# Fitting a nanobody to an RNA ligase domain protein

Some protein surfaces are greasy in one spot and charged in the next. At this site on an RNA ligase domain-containing protein from Actinomycetes, strands bearing methionine, leucine and tryptophan run beside loops that carry acidic side chains. A binder has to cover the nonpolar groups without stranding the polar ones away from water.

Target sequence: MQKIPTVFVRDFDNNPAPVLPKVTPGCEWVLTGEGQATRKYDGTCVMLDEAGKWWARREVKPRKPEPPNYIALSVDTETGKTIGWEPIGQSSFAKFHAEALQAAGSSEWTAGTFELIGPKVNGNPEGGDVHRLVEHAAAQHVSVPELTFEGIGSTVLALAAVDGCEGIVWHHPDGRMAKIKARDFPKT

Starting nanobody (VHH): QVQLVESGGGSVQAGGSLRLSCAASGTISSINKMGWFRQAPGKEREGVAALWTSDGSTYYADSVKGRFTVSLDNAKNTVYLQMNSLKPEDTALYYCAAGRSNSYNLFEPLLYAYWGQGTQVTVSA

Computed backbone of the complex, before any changes:
């Protein structure tokens, strides 16, 4: 999935559309404590496997054929979409991934998942001027004492106030992710 | 190099129990996670249960939560999968896997470097 769902549904009757105290269908696992919370980087997910190959997360709509060389990971029961991996070379992000590797120079990469961010990725929400990879496992952990609308809101607003953190991403062991931003909450 | 050998598979009636074992040998100090995957005929391999070797914290697929328990015996370098309240849907070839990636995605097969040969579990209605 190239765009990570927001944990709570949005109130589209307002501008901007803040979140409501109602969990987005398919994100219930966040509130049951099944995810690891980290500081949010907004990009697209890529993976370096144990054989040294790079993969991009790819979503396949219901009833659409899987792209070539695709490894299906799961089916989202809410949308019917398949989530999986495709080789990086066939991804629309291939060039930006290559630029990120070159910008890092001689860095050694270990198998794992990364967020690819930069000027040409998903409208550049991070605001950077170069493409780069941020390892998910190296992202700063966030402690969320209460996994409720109010508890998550308090945590993310405090992080924004202290050091300008834009939000939180939860990582499920099966590869699902969910996000929330400080600006998603209604102003008081 | 790490070698993994599974045992404990077999046939059981629905509602029954089985305990799988996976003995690890070789350069096991490099391993930071161990897990169980399963594959039914015609289906993709899926994660079942996994743990971090550093603190023993455990994780389960939704379909097995409350029924299966993964554990590690460090003295024997053996990971176990206790399977209770078995259902016909649990019928599959079960694989032990070991990895060294720090990724939070514990159920991604491509992030496991070492695999056993598999042990069959068959659950009759």
């Amino acid at each position: 999935m190239q765009k990570i769902p927001t944990v709570f549904v949005r109130d589209f009757d307002n501008n901007p559309a803040p979140v409501l105290p109602k969990v987005t269908p398919g994100c219930e696992w966040v509130l049951t404590g099944e995810g690891q919370a980290t500081r949010k980087y907004d990009g697209t997910c890529v993976m370096l496997d144990e054989a040294g190959k790079w993969w991009a997360r790819r979503e396949v709509k219901p009833r659409k054929p899987e792209p070539p060389n695709y490894i299906a990971l799961s089916v989202d029961t809410e949308t019917g979409k398949t989530i999986g991996w495709e080789p990086i070379g066939q991804s629309s992000f291939a060039k930006f991934h290559a630029e990120a590797l070159q910008a890092a120079g001689s860095s050694e990469w270990t198998a794992g998942t990364f967020e690819l961010i930069g000027p040409k990725v998903n409208g550049n929400p991070e605001g950077g001027d170069v493409h780069r990879l941020v390892e998910h496992a190296a992202a700063q952990h966030v402690s969320v004492p209460e996994l409720t609308f109010e508890g998550i809101g308090s945590t993310v607003l405090a992080l924004a106030a202290v050091d300008g953190c834009e939000g939180i991403v939860w990582h499920h062991p099966d590869g699902r992710m969910a996000k929330i931003k400080a600006r998603d909450f209604p102003k008081t | 190099q790490v070698q993994l050998v599974e045992s404990g598979g077999g046939s059981v009636q629905a509602g029954g129990s089985l305990r799988l074992s996976c003995a690890a040998s070789g350069t096991i100090s490099s391993i930071n996670k161990m897990g169980w995957f399963r594959q039914a005929p015609g289906k993709e391999r899926e994660g079942v249960a996994a743990l971090w070797t550093s603190d023993g914290s455990t994780y389960y697929a939704d379909s097995v939560k409350g029924r299966f328990t993964v554990s590690l015996d460090n003295a024997k370098n053996t990971v176990y999968l206790q399977m209770n309240s078995l259902k016909p849907e649990d019928t599959a070839l079960y694989y032990c896997a070991a990895g060294r990636s720090n990724s939070y995605n514990l159920f991604e097969p491509l992030l496991y470097a070492y695999w056993g040969q598999g042990t069959q579990v068959t659950v009759s209605a």

Residues are numbered sequentially along each chain, not by an antibody scheme. All structures and binding effects here are computed, not measured, and may be mistaken.

The nanobody makes most of its contacts through CDR3, with help from Tyr59 in CDR2 and Lys65 in the framework. Each trial mutates the reference, meaning the best design so far, and is judged against it.

## CDR3 along the target's strands

Given S103G, the first variant is expected to fall short of the reference in binding. The binder's Ser103 only grazes the target's Gly112, Thr113 and Ala137, as does glycine, but nearby Ser101 loses its hydrogen bond to the backbone of the target's Ala111. Glycine's flexibility may loosen this stretch of CDR3. The starting design remains the reference.

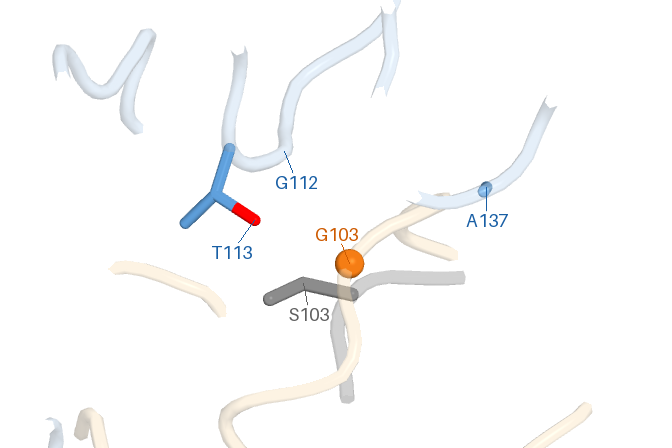
S103G beside the target's Gly112, Thr113 and Ala137, with the old side chain in gray, the new one in orange and target residues in blue. Dashes in these pictures mark polar contacts in a single prediction; only those that persist from model to model count as bonds in the text.

Within the binder, S101D and L110Y together sharply decrease predicted affinity. Before mutation, Ser101 hydrogen-bonds to the target's Ala111, while Leu110 rests against the target's Met47 and Trp55 and pairs its backbone with Glu50. The variant has no reliable placement, so its contacts are unknown. Tyrosine may be too bulky, or the new charge unwelcome. Neither is kept.

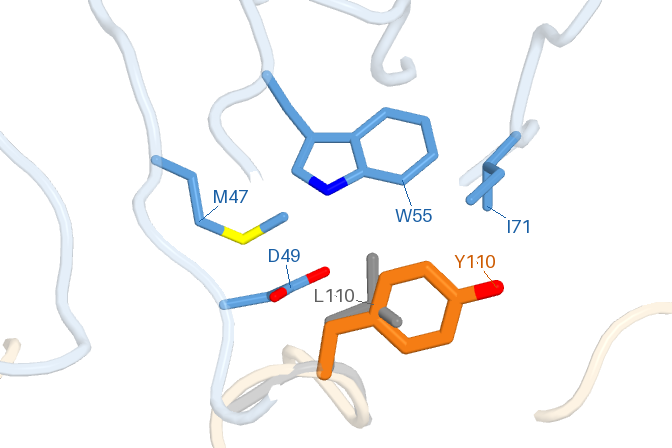
L110Y with the target's Met47, Asp49, Trp55 and Ile71.

The predicted affinity of the S101V and N105I variant, set against the reference, comes out ahead. In CDR3, Asn105 touches only the target's Gly175, whereas isoleucine also reaches Leu73 and Trp85, nonpolar neighbors that suit a hydrocarbon side chain. Val101 gives up serine's hydrogen bond, and Arg100 loses its salt bridge to the target's Glu50, but Asn102 gains backbone hydrogen bonds with the target's Ala111 and Thr113. Added burial and backbone pairing could both contribute. The two mutations enter the reference together.

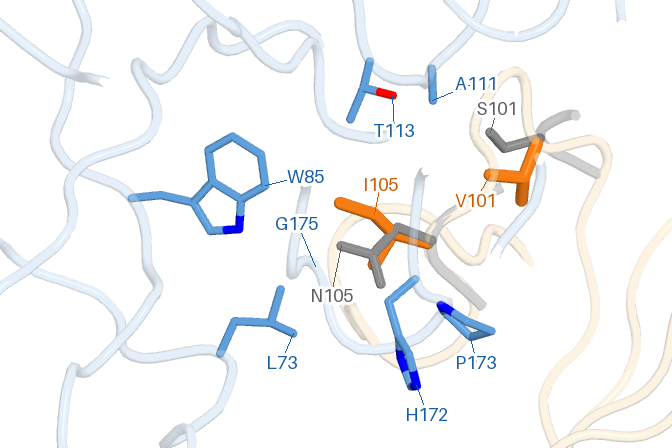
N105I and S101V with the target's Leu73, Trp85, Ala111, Thr113 and Gly175.

Bottom line on N102R with L110V: much poorer predicted binding. In the reference, Asn102 supplies that backbone pairing and a hydrogen bond to the target's Glu135, and Leu110 covers the target's Met47 and Trp55. The variant cannot be positioned with confidence. Arginine may crowd its surroundings, or the shorter valine may leave a gap, and both are discarded.

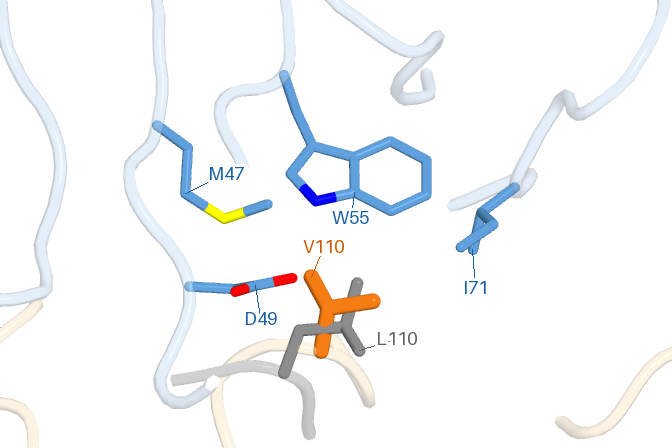
L110V with the target's Met47, Asp49, Trp55 and Ile71.

Introduced into the binder, N102Q and F107L give a predicted affinity that is roughly conserved. Gln102 keeps hydrogen bonds to the target's backbone at Ala111 and Thr113, and trades Glu135 for Glu50 as a partner. Phe107 pairs with the backbone of the target's Pro173 and leans on Asp174, while leucine merely brushes Leu73 and Pro173. Elsewhere, the binder's Arg100 regains its salt bridge and Lys65 loses its own to the target's Glu34. Gains and losses seem to cancel, and the reference is unchanged.

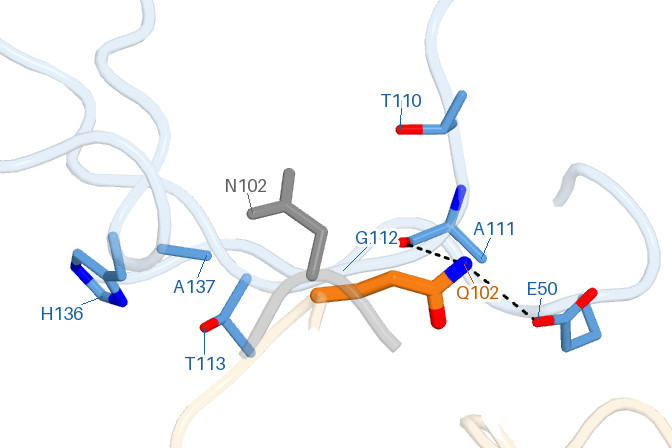
N102Q with the target's Glu50, Ala111, Gly112 and Thr113.

## Around the target's Thr113 and histidines

For the Y59L and S103R variant, the modelled interface binds far worse. The binder's Tyr59 normally lies against the target's Pro173, and Ser103 now sits close to the target's Gly112 and hydrogen-bonds to Thr113. No dependable complex emerges. Arginine may not fit where serine does, though losing the tyrosine ring could also matter. Both mutations are dropped.

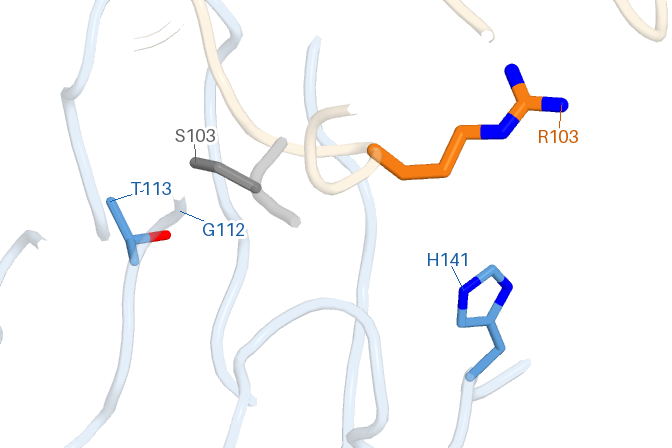
S103R, with the variant laid onto the reference's pose, near the target's Gly112, Thr113 and His141.

Given Y104P and Y112M, the variant is expected to surpass the reference in binding. The binder's Tyr104 spreads across the target's Gln36, Thr38, His136, Ala137 and His171 and hydrogen-bonds to His141. Proline retains only His136 and His171. At the binder's position 112, tyrosine and methionine alike just skim the target's Glu50. Asn102 settles against the target's Ala111 and Gly112 but loses its backbone pairing with Ala111.

These contacts do not readily explain a gain. Proline may stiffen CDR3 in a useful shape, although its effect cannot be separated from methionine's. This pair is carried forward.

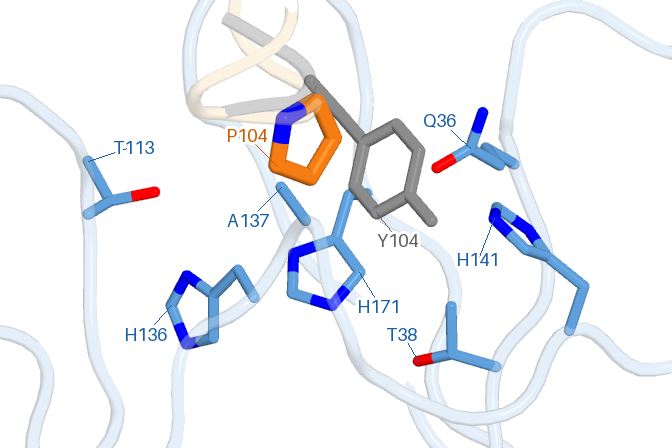
Y104P with the target's Gln36, Thr38, His136, Ala137, His141 and His171.

Within this updated binder, S103G greatly decreases predicted affinity. Ser103 touches and hydrogen-bonds to the target's Thr113, whereas glycine makes only glancing contact with Thr113 and Ala137. The penalty is larger than in the starting design, perhaps because there is now a hydrogen bond to lose on top of any added flexibility. Serine stays.

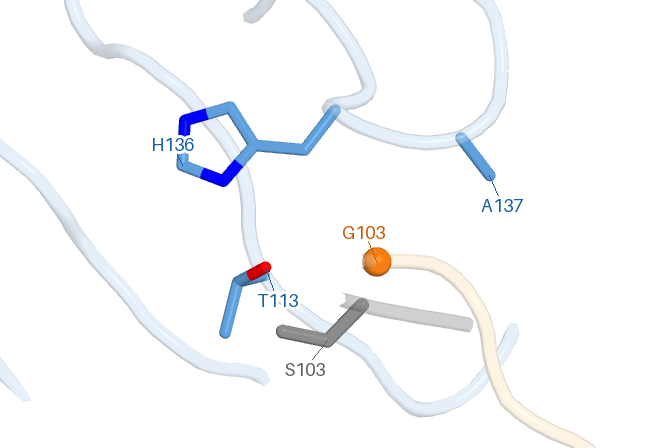
S103G with the target's Thr113, His136 and Ala137.

The predicted affinity of the P104R and L111G variant comes out far behind the reference. Pro104 sits against the target's His136 and His171, and Leu111 covers the target's Met47, Ala111 and Gly112. With no trustworthy model of the new complex, the cause is uncertain, but the pair removes both a backbone restraint and a nonpolar side chain. It is set aside.

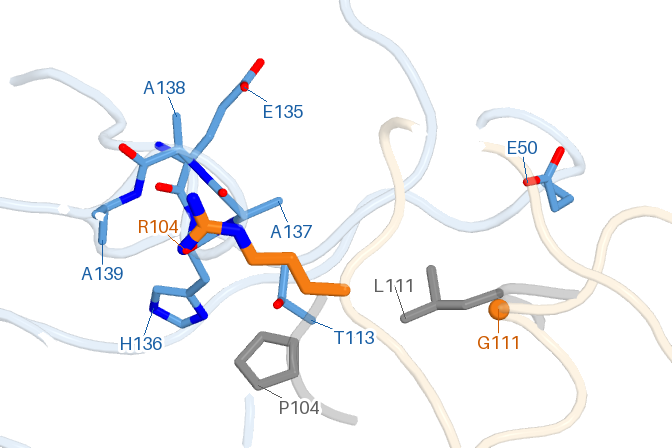
P104R and L111G, with the variant laid onto the reference's pose, near the target's Glu50, Thr113, Glu135, His136 and Ala137.

## CDR1

Bottom line on N32Y: predicted binding is much poorer. Neither asparagine nor tyrosine at this CDR1 position makes steady contact with the target. Yet the binder's Asn102 loses its hold on the target's Ala111, Gly112 and Thr113, while Tyr59 and Val101 pick up contacts with the target's His172 and Ala111, respectively. The larger ring may disturb CDR3 indirectly. Asn32 is retained.

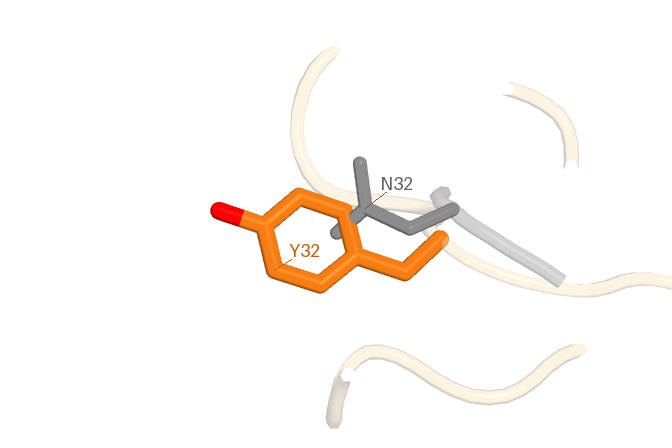
N32Y, with no target residue close enough to be drawn.

## The target's Met47, Leu73 and Trp85

Introduced into the binder, E108D and L111K give a predicted affinity that is severely compromised. Glu108 lies along the target's Met47 and Leu73 and hydrogen-bonds to Trp85, with Leu111 also against Met47. The variant finds no convincing binding position. Aspartate may be too short to reach the tryptophan, and lysine would bring a charge to a nonpolar spot. The reference stands.

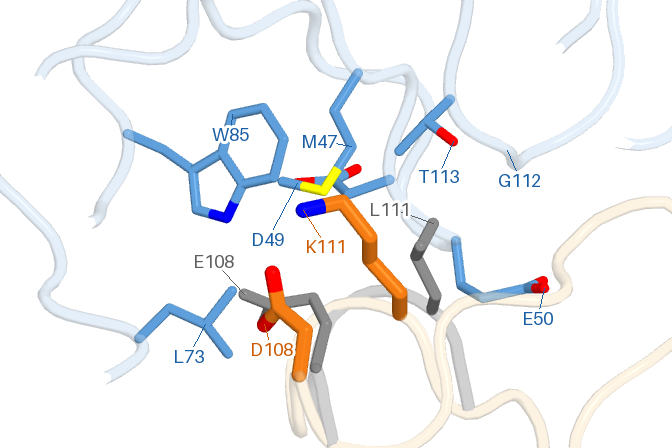
E108D and L111K, with the variant laid onto the reference's pose, near the target's Met47, Glu50, Leu73, Trp85 and Gly112.

For the I105P variant, the interface is predicted to bind far worse. Ile105 nestles among the target's Leu73, Trp85 and Gly175, while proline leaves them and just grazes Thr113. The nanobody docks differently, and its Asn102 loses contact with the target's Ala111 through Thr113. Proline probably lacks the reach, and a second consecutive proline may distort the loop. Isoleucine stays.

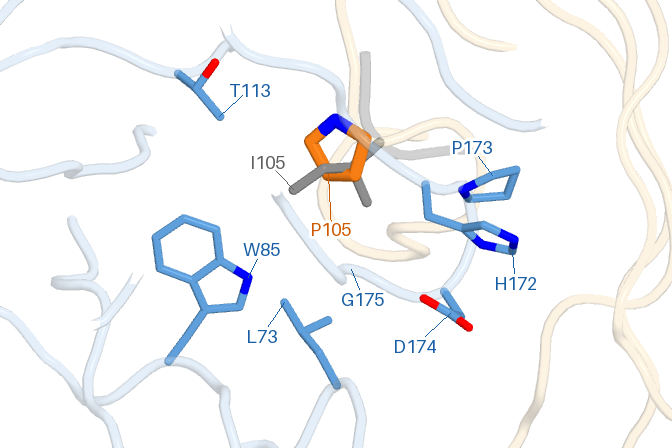
I105P with the target's Leu73, Trp85, Thr113 and Gly175.

Given Y59L and I105F, the variant is expected to fall far short of the reference. Leu59 leaves the target's Pro173 for Gln2, and Phe105 abandons the target's Leu73, Trp85 and Gly175 for Gln2 and Thr113. In this altered orientation, the binder's Trp52 and Ser54 reach the target's Arg176 and Asp174, but Lys65 loses its salt bridge. Phenylalanine may be too large for isoleucine's niche, although Y59L could equally be responsible. Neither is adopted.

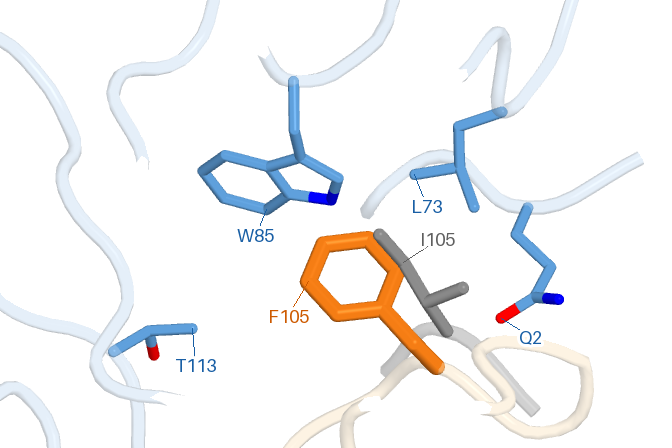
I105F, with the old binder laid onto the new pose, near the target's Gln2, Leu73, Trp85 and Thr113.

## CDR2 and the target's Gln36

Within the binder, W52I increases predicted affinity. Trp52 has no steady target contact, and isoleucine only brushes the target's Gln36. The larger changes are nearby: Tyr59 gains contact with the target's Glu34 and Gln36, and framework Asp62 forms a salt bridge with the target's Arg176. Ile105 and Leu106 do lose some packing against the target's Leu73 and Pro173, respectively. Removing the bulky ring plausibly lets this flank settle closer. W52I joins the reference.

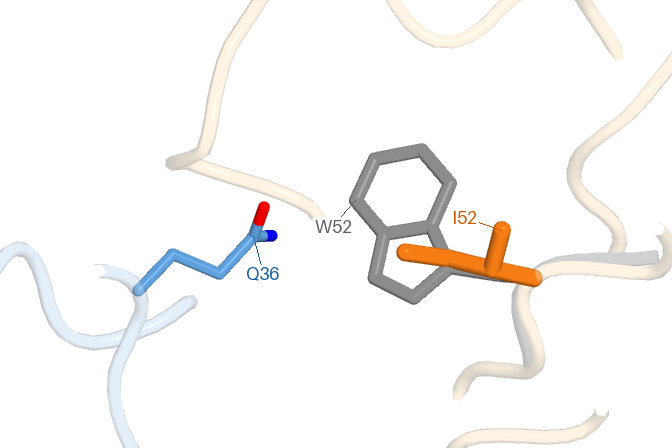
W52I beside the target's Gln36.

## CDR3 beside the target's Pro173

The predicted affinity of the L106S and P109Y variant comes out far behind the reference. Leu106 pairs its backbone with the target's Pro173, and Pro109 lightly touches the target's Leu73. The new complex is too uncertain to interpret. Since serine could make the same backbone bond, the trouble may lie in loop shape or in tyrosine's bulk. Both original residues stay.

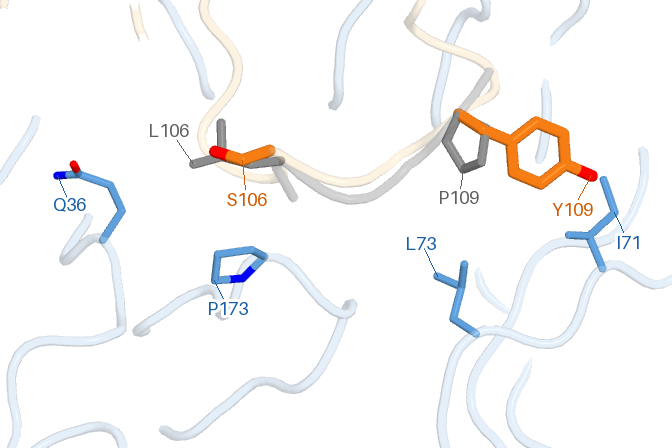
L106S and P109Y with the target's Gln36, Ile71, Leu73 and Pro173.

Bottom line on F107N with L110V: far weaker predicted binding. Phe107 rests against the target's Pro173 and Asp174 and pairs with the Pro173 backbone, while Leu110 still covers the target's Met47 and Trp55. No credible bound arrangement is found. Both mutations remove nonpolar surface, a possible cause, and neither is kept.

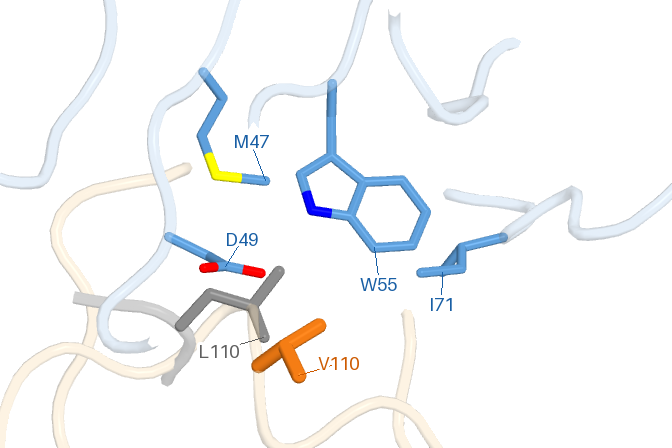
L110V beside the target's Met47, Asp49, Trp55 and Ile71.

## What this target wants

The best design carries W52I, S101V, Y104P, N105I and Y112M. It has a confidently modelled interface and is predicted to bind far better than the starting nanobody.

Final sequence: QVQLVESGGGSVQAGGSLRLSCAASGTISSINKMGWFRQAPGKEREGVAALITSDGSTYYADSVKGRFTVSLDNAKNTVYLQMNSLKPEDTALYYCAAGRVNSPILFEPLLMAYWGQGTQVTVSA

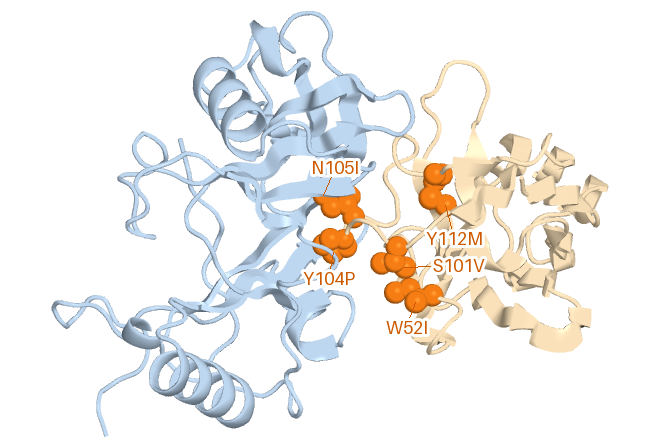
The whole final complex, with the target in pale blue, the binder in pale orange and side chains that differ from the start as orange spheres.

The predictions favor medium-sized aliphatic side chains over the target's nonpolar patch: Ile105 against Trp85, Leu110 against Met47 and Trp55, and Leu111 against Met47. Glu108 adds a hydrogen bond to the same Trp85. Every variant altering 108, 110 or 111 fares badly, though always with a second mutation present.

They also favor a CDR3 shaped for backbone pairing, from binder position 102 to the target's Thr113, from 106 and 107 to Pro173, and from 110 to Glu50. That goes with an amide at 102, a small hydroxyl at 103 and a hydrophobic residue at 107. Proline at 104, valine at 101 and methionine at 112 are each supported only as part of a pair. On the flank, isoleucine is preferred to tryptophan at 52, with Tyr59 against the target's Glu34, Gln36 and Pro173, and with Asp62 and Lys65 forming salt bridges to its Arg176 and Glu34.

The clearest changes to avoid, according to the predictions, are glycine at 103, proline at 105 and tyrosine at 32, even though that last position makes no steady target contact. Paired mutations also argue, less directly, against new charges in CDR3 and against replacing Tyr59 with leucine.